Mutating a minibinder against a bacterial response regulator

The target, a two-component system response regulator from an Acidobacteriota bacterium (possibly just one domain of it): MKILVVDDDPAMLIVAALALEKIGGHEVLQAQDGAEAIQCAKEKRPDAILMDMVMPDLDGPDVLEKLRAHEETGQIPVIFHTAKNSPSDVRSMLALGAKGVIGKPFDPLMLPGEIARILQS

The starting 91-residue minibinder: MKKVILILIYALIKLAEIPDKKFSKETIEQFKQLVNKFGKDNKELYELGEKVIKLMELKNKDPDKFDKKALKKVAKELKKLAKKYEEEENN

Co-folded model of the target and the binder:
């Protein structure tokens, strides 16, 4: 799959990208902010987006809303990747239209399997 | 196992090469968990990972006093370690 990873922290991007590439065998695109994420999603048409909830300027919910407003990106499944993973936080993110939530910290060995499970649900 | 060890080493190198950026508590916790889980069986990796984490924590507490040279030294050692693991994988 082609997966877009969005996080304003370059260190978090690197861990997630390497896990998905080296363990999951995926093609990985990286974006460090919401505007870059939206442009990348339009241009590259990823199969899924793994996106941080908390970012400066455009946060995860803002980006999700904007992606849903465009026909070319509106169907791309979005998985939030966040430390805010209480049951009420998860319910809120699903209500926004997210496909699923993956908690931080995460295990790089498990990340590709968790994404696959969420996308199959 | 070697894939995750290399992922950790490469991620620590990239983290150490990022200049004067503050690090979230989430990022620090992510790397603490990785170093503790995968560094315990590799003393050199554990020690280098701990140095990076402590420098990240110091940067957050006192960003004006952060010594980039200390991080660059750790990154150089991590690159040597990465090359060692890469050579074992190819041989």

The target's site combines a mostly nonpolar helical surface (Pro10, Ala11, Met12, Ile14, Val15, Leu18, Ala19, Lys22, Ile23) with loop residues Asp9, Ala83 and Lys104 through Leu109. All structures and binding outcomes here are computed predictions, not measurements. Each mutant is made from, and compared with, the best design so far, called the parent sequence.

In the binder's first helix, Ile7 rests against target Leu18 and Ile23, and Lys14 against target Ile14. Should p.Ile7Phe + p.Lys14Tyr go forward to affinity maturation?

Result: No; it is predicted to weaken binding. The mutant has no reliably modelled pose, so there are no contacts to interpret. Aromatic rings may be too bulky here, but neither mutation can be singled out.

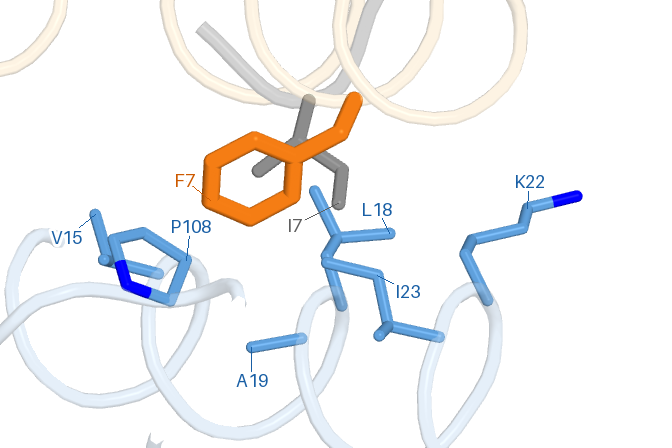
Binder p.Ile7Phe near target Leu18, Lys22 and Ile23, with the old side chain gray, the new one orange and target residues blue. The close-ups each come from a single predicted structure, whose polar contacts are dashed; a bond that most other predictions lack is treated as absent in the text.

In the second helix, binder Thr27 touches and hydrogen-bonds to target Asp9, while binder Gln33 lies on target Pro105. Is p.Thr27Ser + p.Gln33Phe likely to gain or lose affinity?

Result: It is predicted to gain, and becomes the parent sequence. Ser27 keeps the hydrogen bond and now packs against target Met12, while Phe33 spreads across target Pro105, Phe106 and Asp107. Binder Lys14, Ile18 and Ser24 also gain contacts. Covering more of the loop while keeping a hydroxyl at Asp9 plausibly helps, though each mutation's share is unknown.

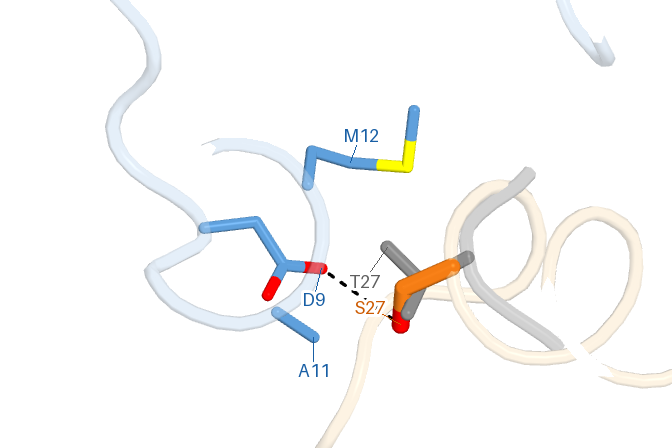
Binder p.Thr27Ser with target Asp9, Ala11 and Met12.

Binder Ile18, in a loop, touches target Pro10, Ala11 and Ile14; binder Leu34, in the second helix, touches target Val15 and Pro108. Would p.Ile18His + p.Leu34His make a stronger or weaker binder?

Result: Much weaker, by prediction, with no trustworthy pose. Both mutations put a polar ring against nonpolar surface, where it probably sheds water without finding hydrogen-bond partners. Either or both could be responsible.

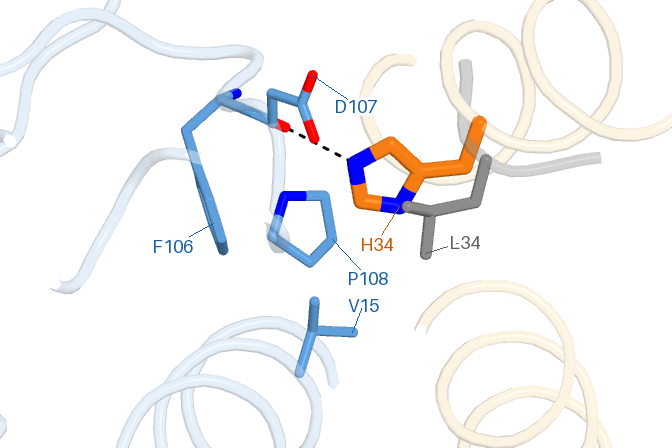
Binder p.Leu34His with target Val15 and Pro108.

Binder Leu34 therefore still sits against target Val15 and Pro108. Should p.Leu34Met bind worse than the parent sequence?

Result: No, it is expected to bind better, and is carried forward. Met34 touches the same residues, and nearby binder Phe38 now reaches target Pro108. Methionine is nonpolar like leucine but unbranched and more flexible, which may let this region settle more closely.

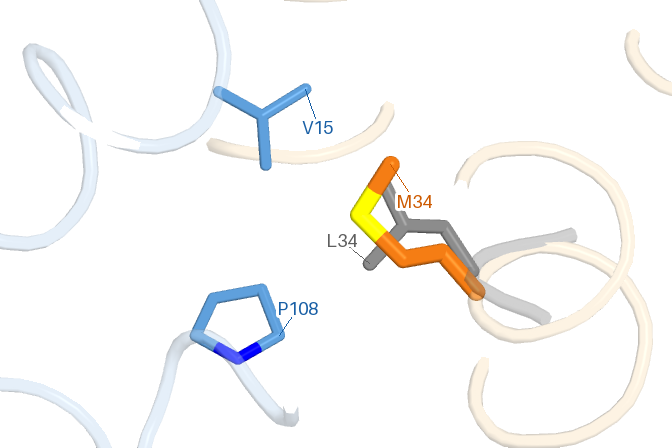
Binder p.Leu34Met with target Val15 and Pro108.

With binder Met34 now on target Val15 and Pro108, does p.Met34Tyr give a better or a worse binder?

Result: A far worse one is predicted. Tyr34 reaches the same partners, but binder Glu26 loses its packing on target Lys104, and binder Ser27 leaves target Met12. The large, rigid ring may push the helix out of place. Together, the variants at 34 suggest a spot suited to a pliable, nonpolar chain.

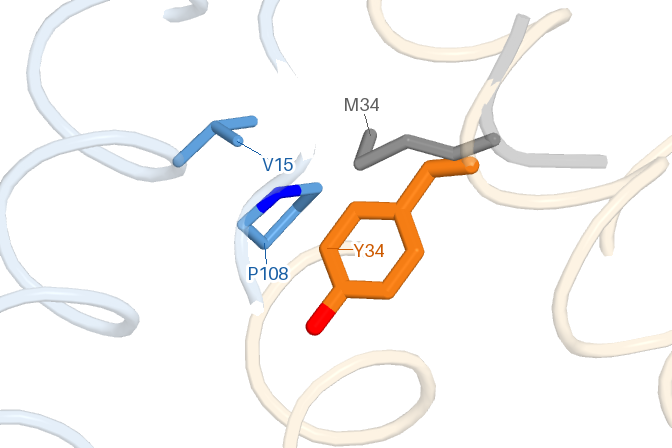
Binder p.Met34Tyr with target Val15 and Pro108.

Binder Lys14 lies along target Ile14 and Leu18, and binder Phe31, in the second helix, covers target Ala11 and Val15. Does p.Lys14Val + p.Phe31Tyr belong in the next round?

Result: No; modelled binding declines. Val14 touches only Ile14. Tyr31 stays on Ala11 and hydrogen-bonds to its backbone but loses Val15, as does binder Gln30. The new bond apparently fails to repay the lost nonpolar packing, although the two mutations cannot be separated.

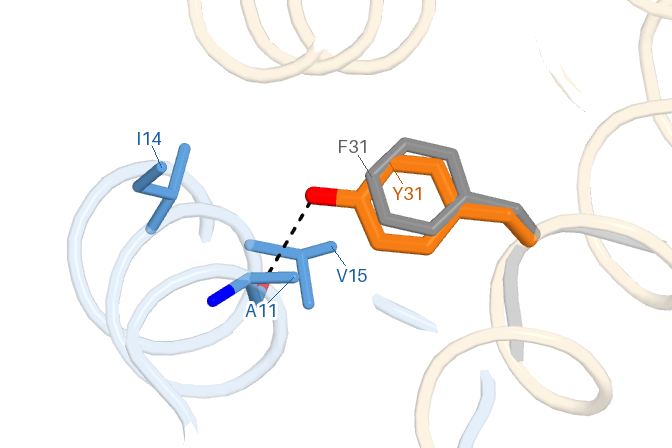
Binder p.Phe31Tyr with target Ala11, Ile14 and Val15.

Near the start of the first helix, binder Val4 only grazes target Pro108 and Leu109. Is affinity likely to rise or fall with p.Val4Gly?

Result: It is predicted to rise, making this the parent sequence. Gly4 just brushes Leu109, while binder Ile7 gains contact with target Pro108. Glycine usually costs helix stability, but removing the side chain may let this helix approach the target more closely.

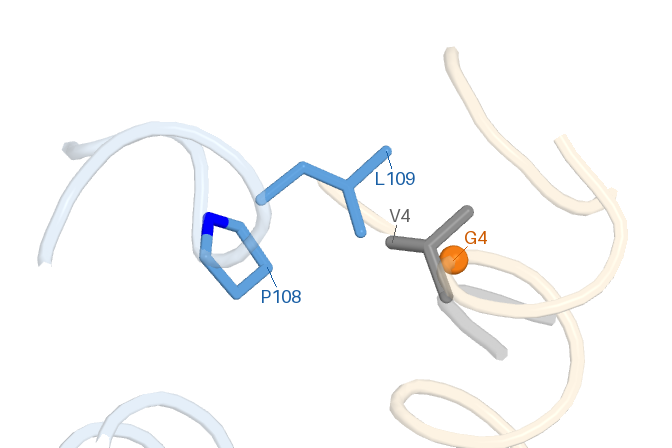
Binder p.Val4Gly with target Pro108 and Leu109.

Binder Lys14 still touches target Ile14 and Leu18. Binder Ser24, in a loop, sits against target Asp9, with backbone and side-chain hydrogen bonding. Would p.Lys14Gln + p.Ser24Thr bind more strongly or more weakly?

Result: Neither; predicted binding is comparable, and the parent sequence stays. Gln14 keeps Ile14 but loses Leu18. Thr24 reproduces serine's interactions with Asp9, presumably because it also offers a hydroxyl.

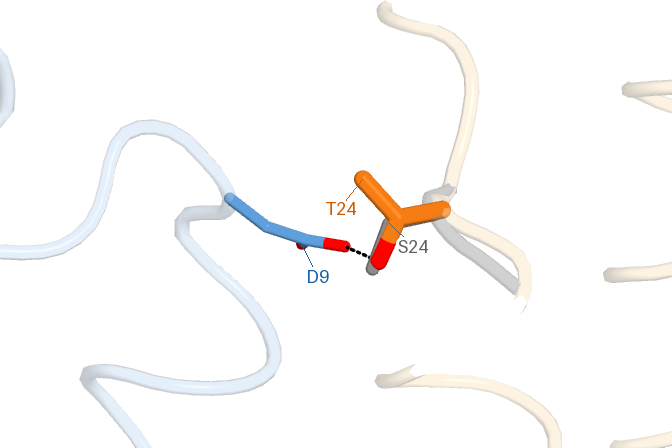
Binder p.Ser24Thr with target Asp9.

Binder Ile53, in the third helix, makes no lasting contact with the target. Should p.Ile53Val bind worse than the parent sequence?

Result: No, about the same is expected, and it is not adopted. Val53 is also away from the target, and trimming one carbon probably leaves the binding face undisturbed.

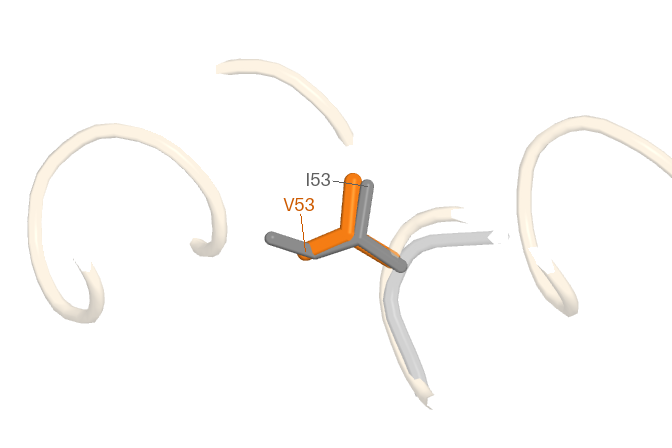
Binder p.Ile53Val, with no target residue near enough to draw.

Binder Lys2, in the first helix, has no persistent target contact, while binder Lys21, in a loop, hydrogen-bonds to target Gln32. Does p.Lys2Leu + p.Lys21Pro make the binder better or worse?

Result: Better, as modelled, and both mutations are kept. Neither new residue holds a target contact, the Gln32 bond is gone, and binder Leu15 leaves target Ala11, so the contacts do not explain the gain. Proline might stiffen the loop leading to binder Ser24, but it is not tested alone.

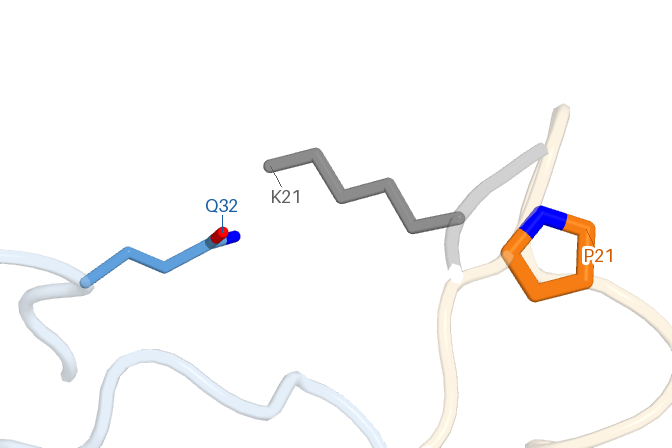
Binder p.Lys21Pro with target Gln32.

Binder Lys37, in the second helix, lies against target Asp107 and forms a salt bridge with it. Is p.Lys37Glu worth taking into affinity maturation?

Result: It is optional; predicted binding is essentially unchanged, and the parent sequence stands. Glu37 no longer engages the target, and binder Tyr10 loses contact with target Lys22. Tolerance of a charge reversal suggests that the salt bridge adds little, perhaps because water competes for both charges.

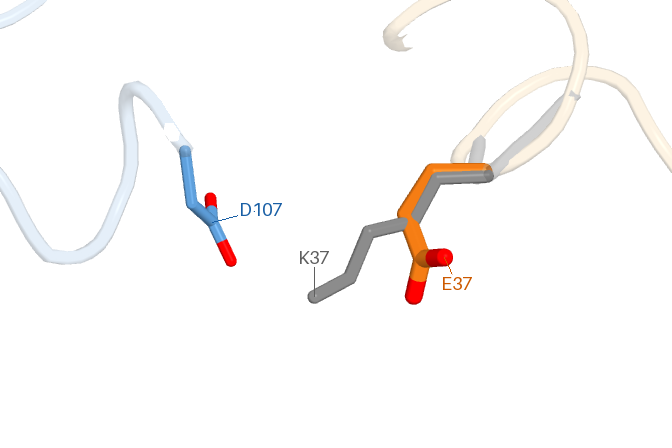
Binder p.Lys37Glu with target Asp107.

Binder Lys14 continues to span target Ile14 and Leu18. Is p.Lys14Gln alone likely to gain or lose affinity?

Result: Neither; predicted affinity holds, and Lys14 stays. Gln14 touches only Ile14, and binder Tyr10 again loses target Lys22. Neither lysine's charge nor its reach to Leu18 seems essential. Since Val14 also loses Leu18, that loss alone is unlikely to explain the earlier p.Lys14Val + p.Phe31Tyr outcome.

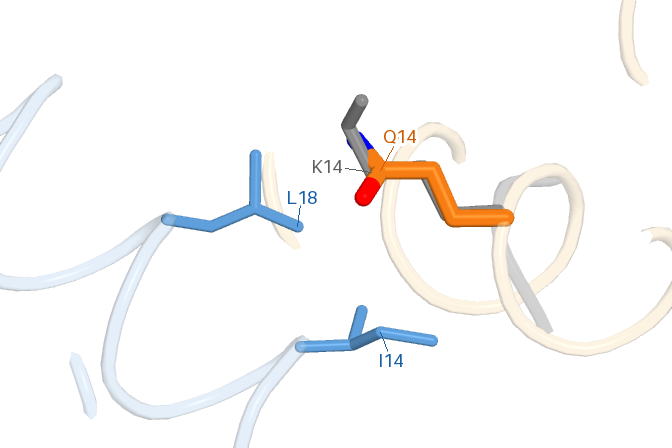
Binder p.Lys14Gln with target Ile14 and Leu18.

Early in the second helix, binder Glu26 leans on target Lys104. Would p.Glu26Ala give a stronger or weaker binder?

Result: Neither; it is computed to be comparable and is not retained. Ala26 only skims target Met12 and Lys104. Glutamate seems to contribute little here, despite the opposite charge beside it.

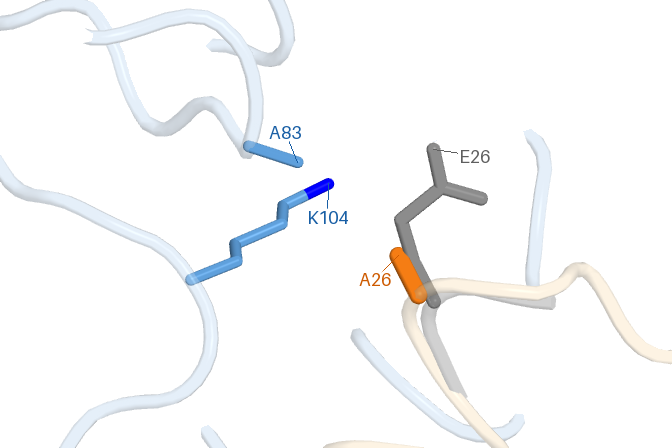
Binder p.Glu26Ala with target Ala83 and Lys104.

Binder Lys22, in a loop, is in faint contact with target Asp9 and Pro10. Binder Phe38, in the second helix, covers target Pro108 and Leu109. Should p.Lys22Arg + p.Phe38Leu bind worse than the parent sequence?

Result: Yes, weaker binding is predicted. Arg22 just grazes Asp9, and Leu38 has no stable hold on the target. Binder Glu26 trades packing on target Lys104 for a salt bridge, while approaching the like-charged target Asp52. Leucine's shorter reach is the likeliest cause, though the pairing leaves this unproven.

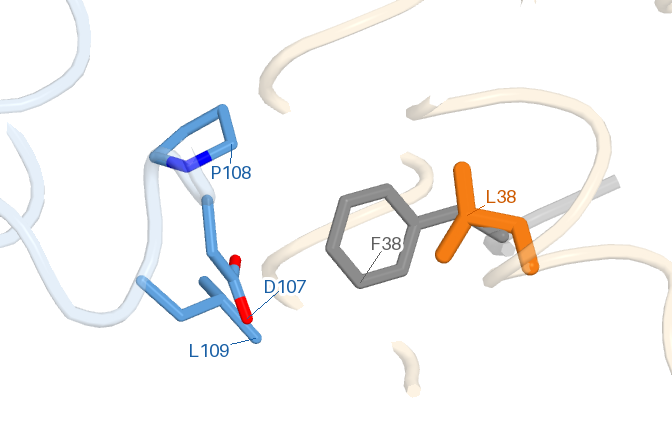
Binder p.Phe38Leu with target Asp107, Pro108 and Leu109.

Binder Ser24 remains against target Asp9, hydrogen-bonding through backbone and side chain. Does p.Ser24Thr alone yield a better or a worse binder?

Result: Neither; modelled binding stays comparable, so serine remains. Thr24 preserves the Asp9 interactions, suggesting that either small hydroxyl residue serves. Binder Glu26 gains contact with target Ala83 and again bridges to Lys104 near Asp52. Seeing this shift without a predicted penalty argues against it causing the previous mutant's decline.

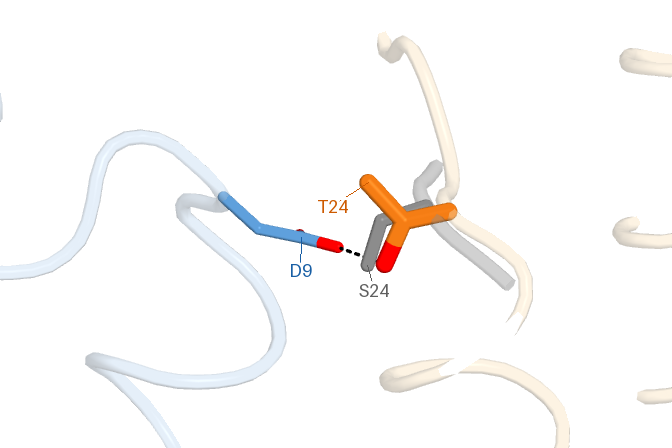
Binder p.Ser24Thr with target Asp9.

Binder Gly39, in the second helix, and Glu50, in the third, have no sustained target contacts. Should p.Gly39Ala + p.Glu50Gln advance to affinity maturation?

Result: Optional; binding is predicted to be unaffected, and the pair is not kept. Both new residues stay clear of the target, which probably explains the tolerance, although binder Phe31 loses contact with target Ala11.

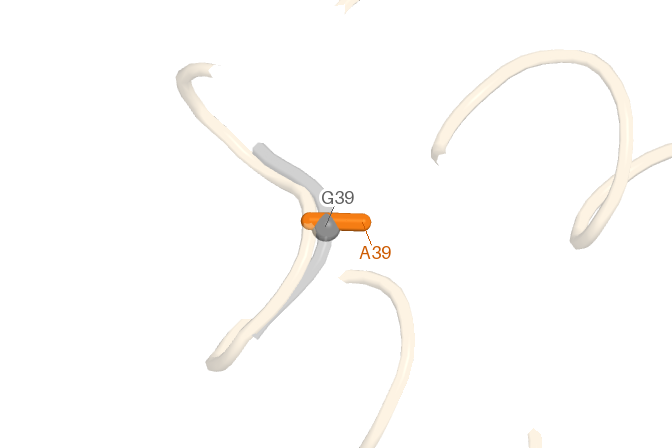
Binder p.Gly39Ala, with no target residue close enough to show.

The best design overall carries p.Lys2Leu + p.Val4Gly + p.Lys21Pro + p.Thr27Ser + p.Gln33Phe + p.Leu34Met. It is predicted to bind far better than the starting design, through a confidently modelled interface.

Its sequence: MLKGILILIYALIKLAEIPDPKFSKESIEQFKFMVNKFGKDNKELYELGEKVIKLMELKNKDPDKFDKKALKKVAKELKKLAKKYEEEENN

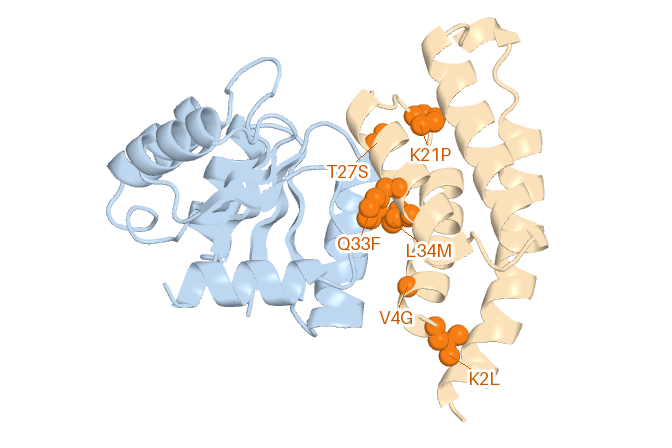
The final complex, with the target pale blue, the binder pale orange and side chains that differ from the start as orange spheres.

The predictions favor close nonpolar coverage of the target's helix and its Pro105 to Leu109 loop. The clearest preferences, from single mutations, are flexible methionine at binder position 34, against target Val15 and Pro108, and glycine over valine at position 4. Paired mutations lend more tentative support to phenylalanine at binder positions 31 (on target Ala11 and Val15), 33 (on Pro105 to Asp107) and 38 (on Pro108 and Leu109), and to isoleucine at 7 and 18, along the target's helix.

For polar contacts, the favored designs offer target Asp9 small hydroxyl side chains at binder positions 24 and 27. Binder Gln30 hydrogen-bonds to the backbone of target Phe106, though it is never varied. Leu2 and Pro21 are favored together, for unclear reasons, while the charges at binder positions 14, 26 and 37 each appear dispensable. The predictions argue most directly against tyrosine at 34 and, less certainly, against histidine at 18 or 34, aromatic rings at 7 or 14, tyrosine at 31 and a shorter side chain at 38.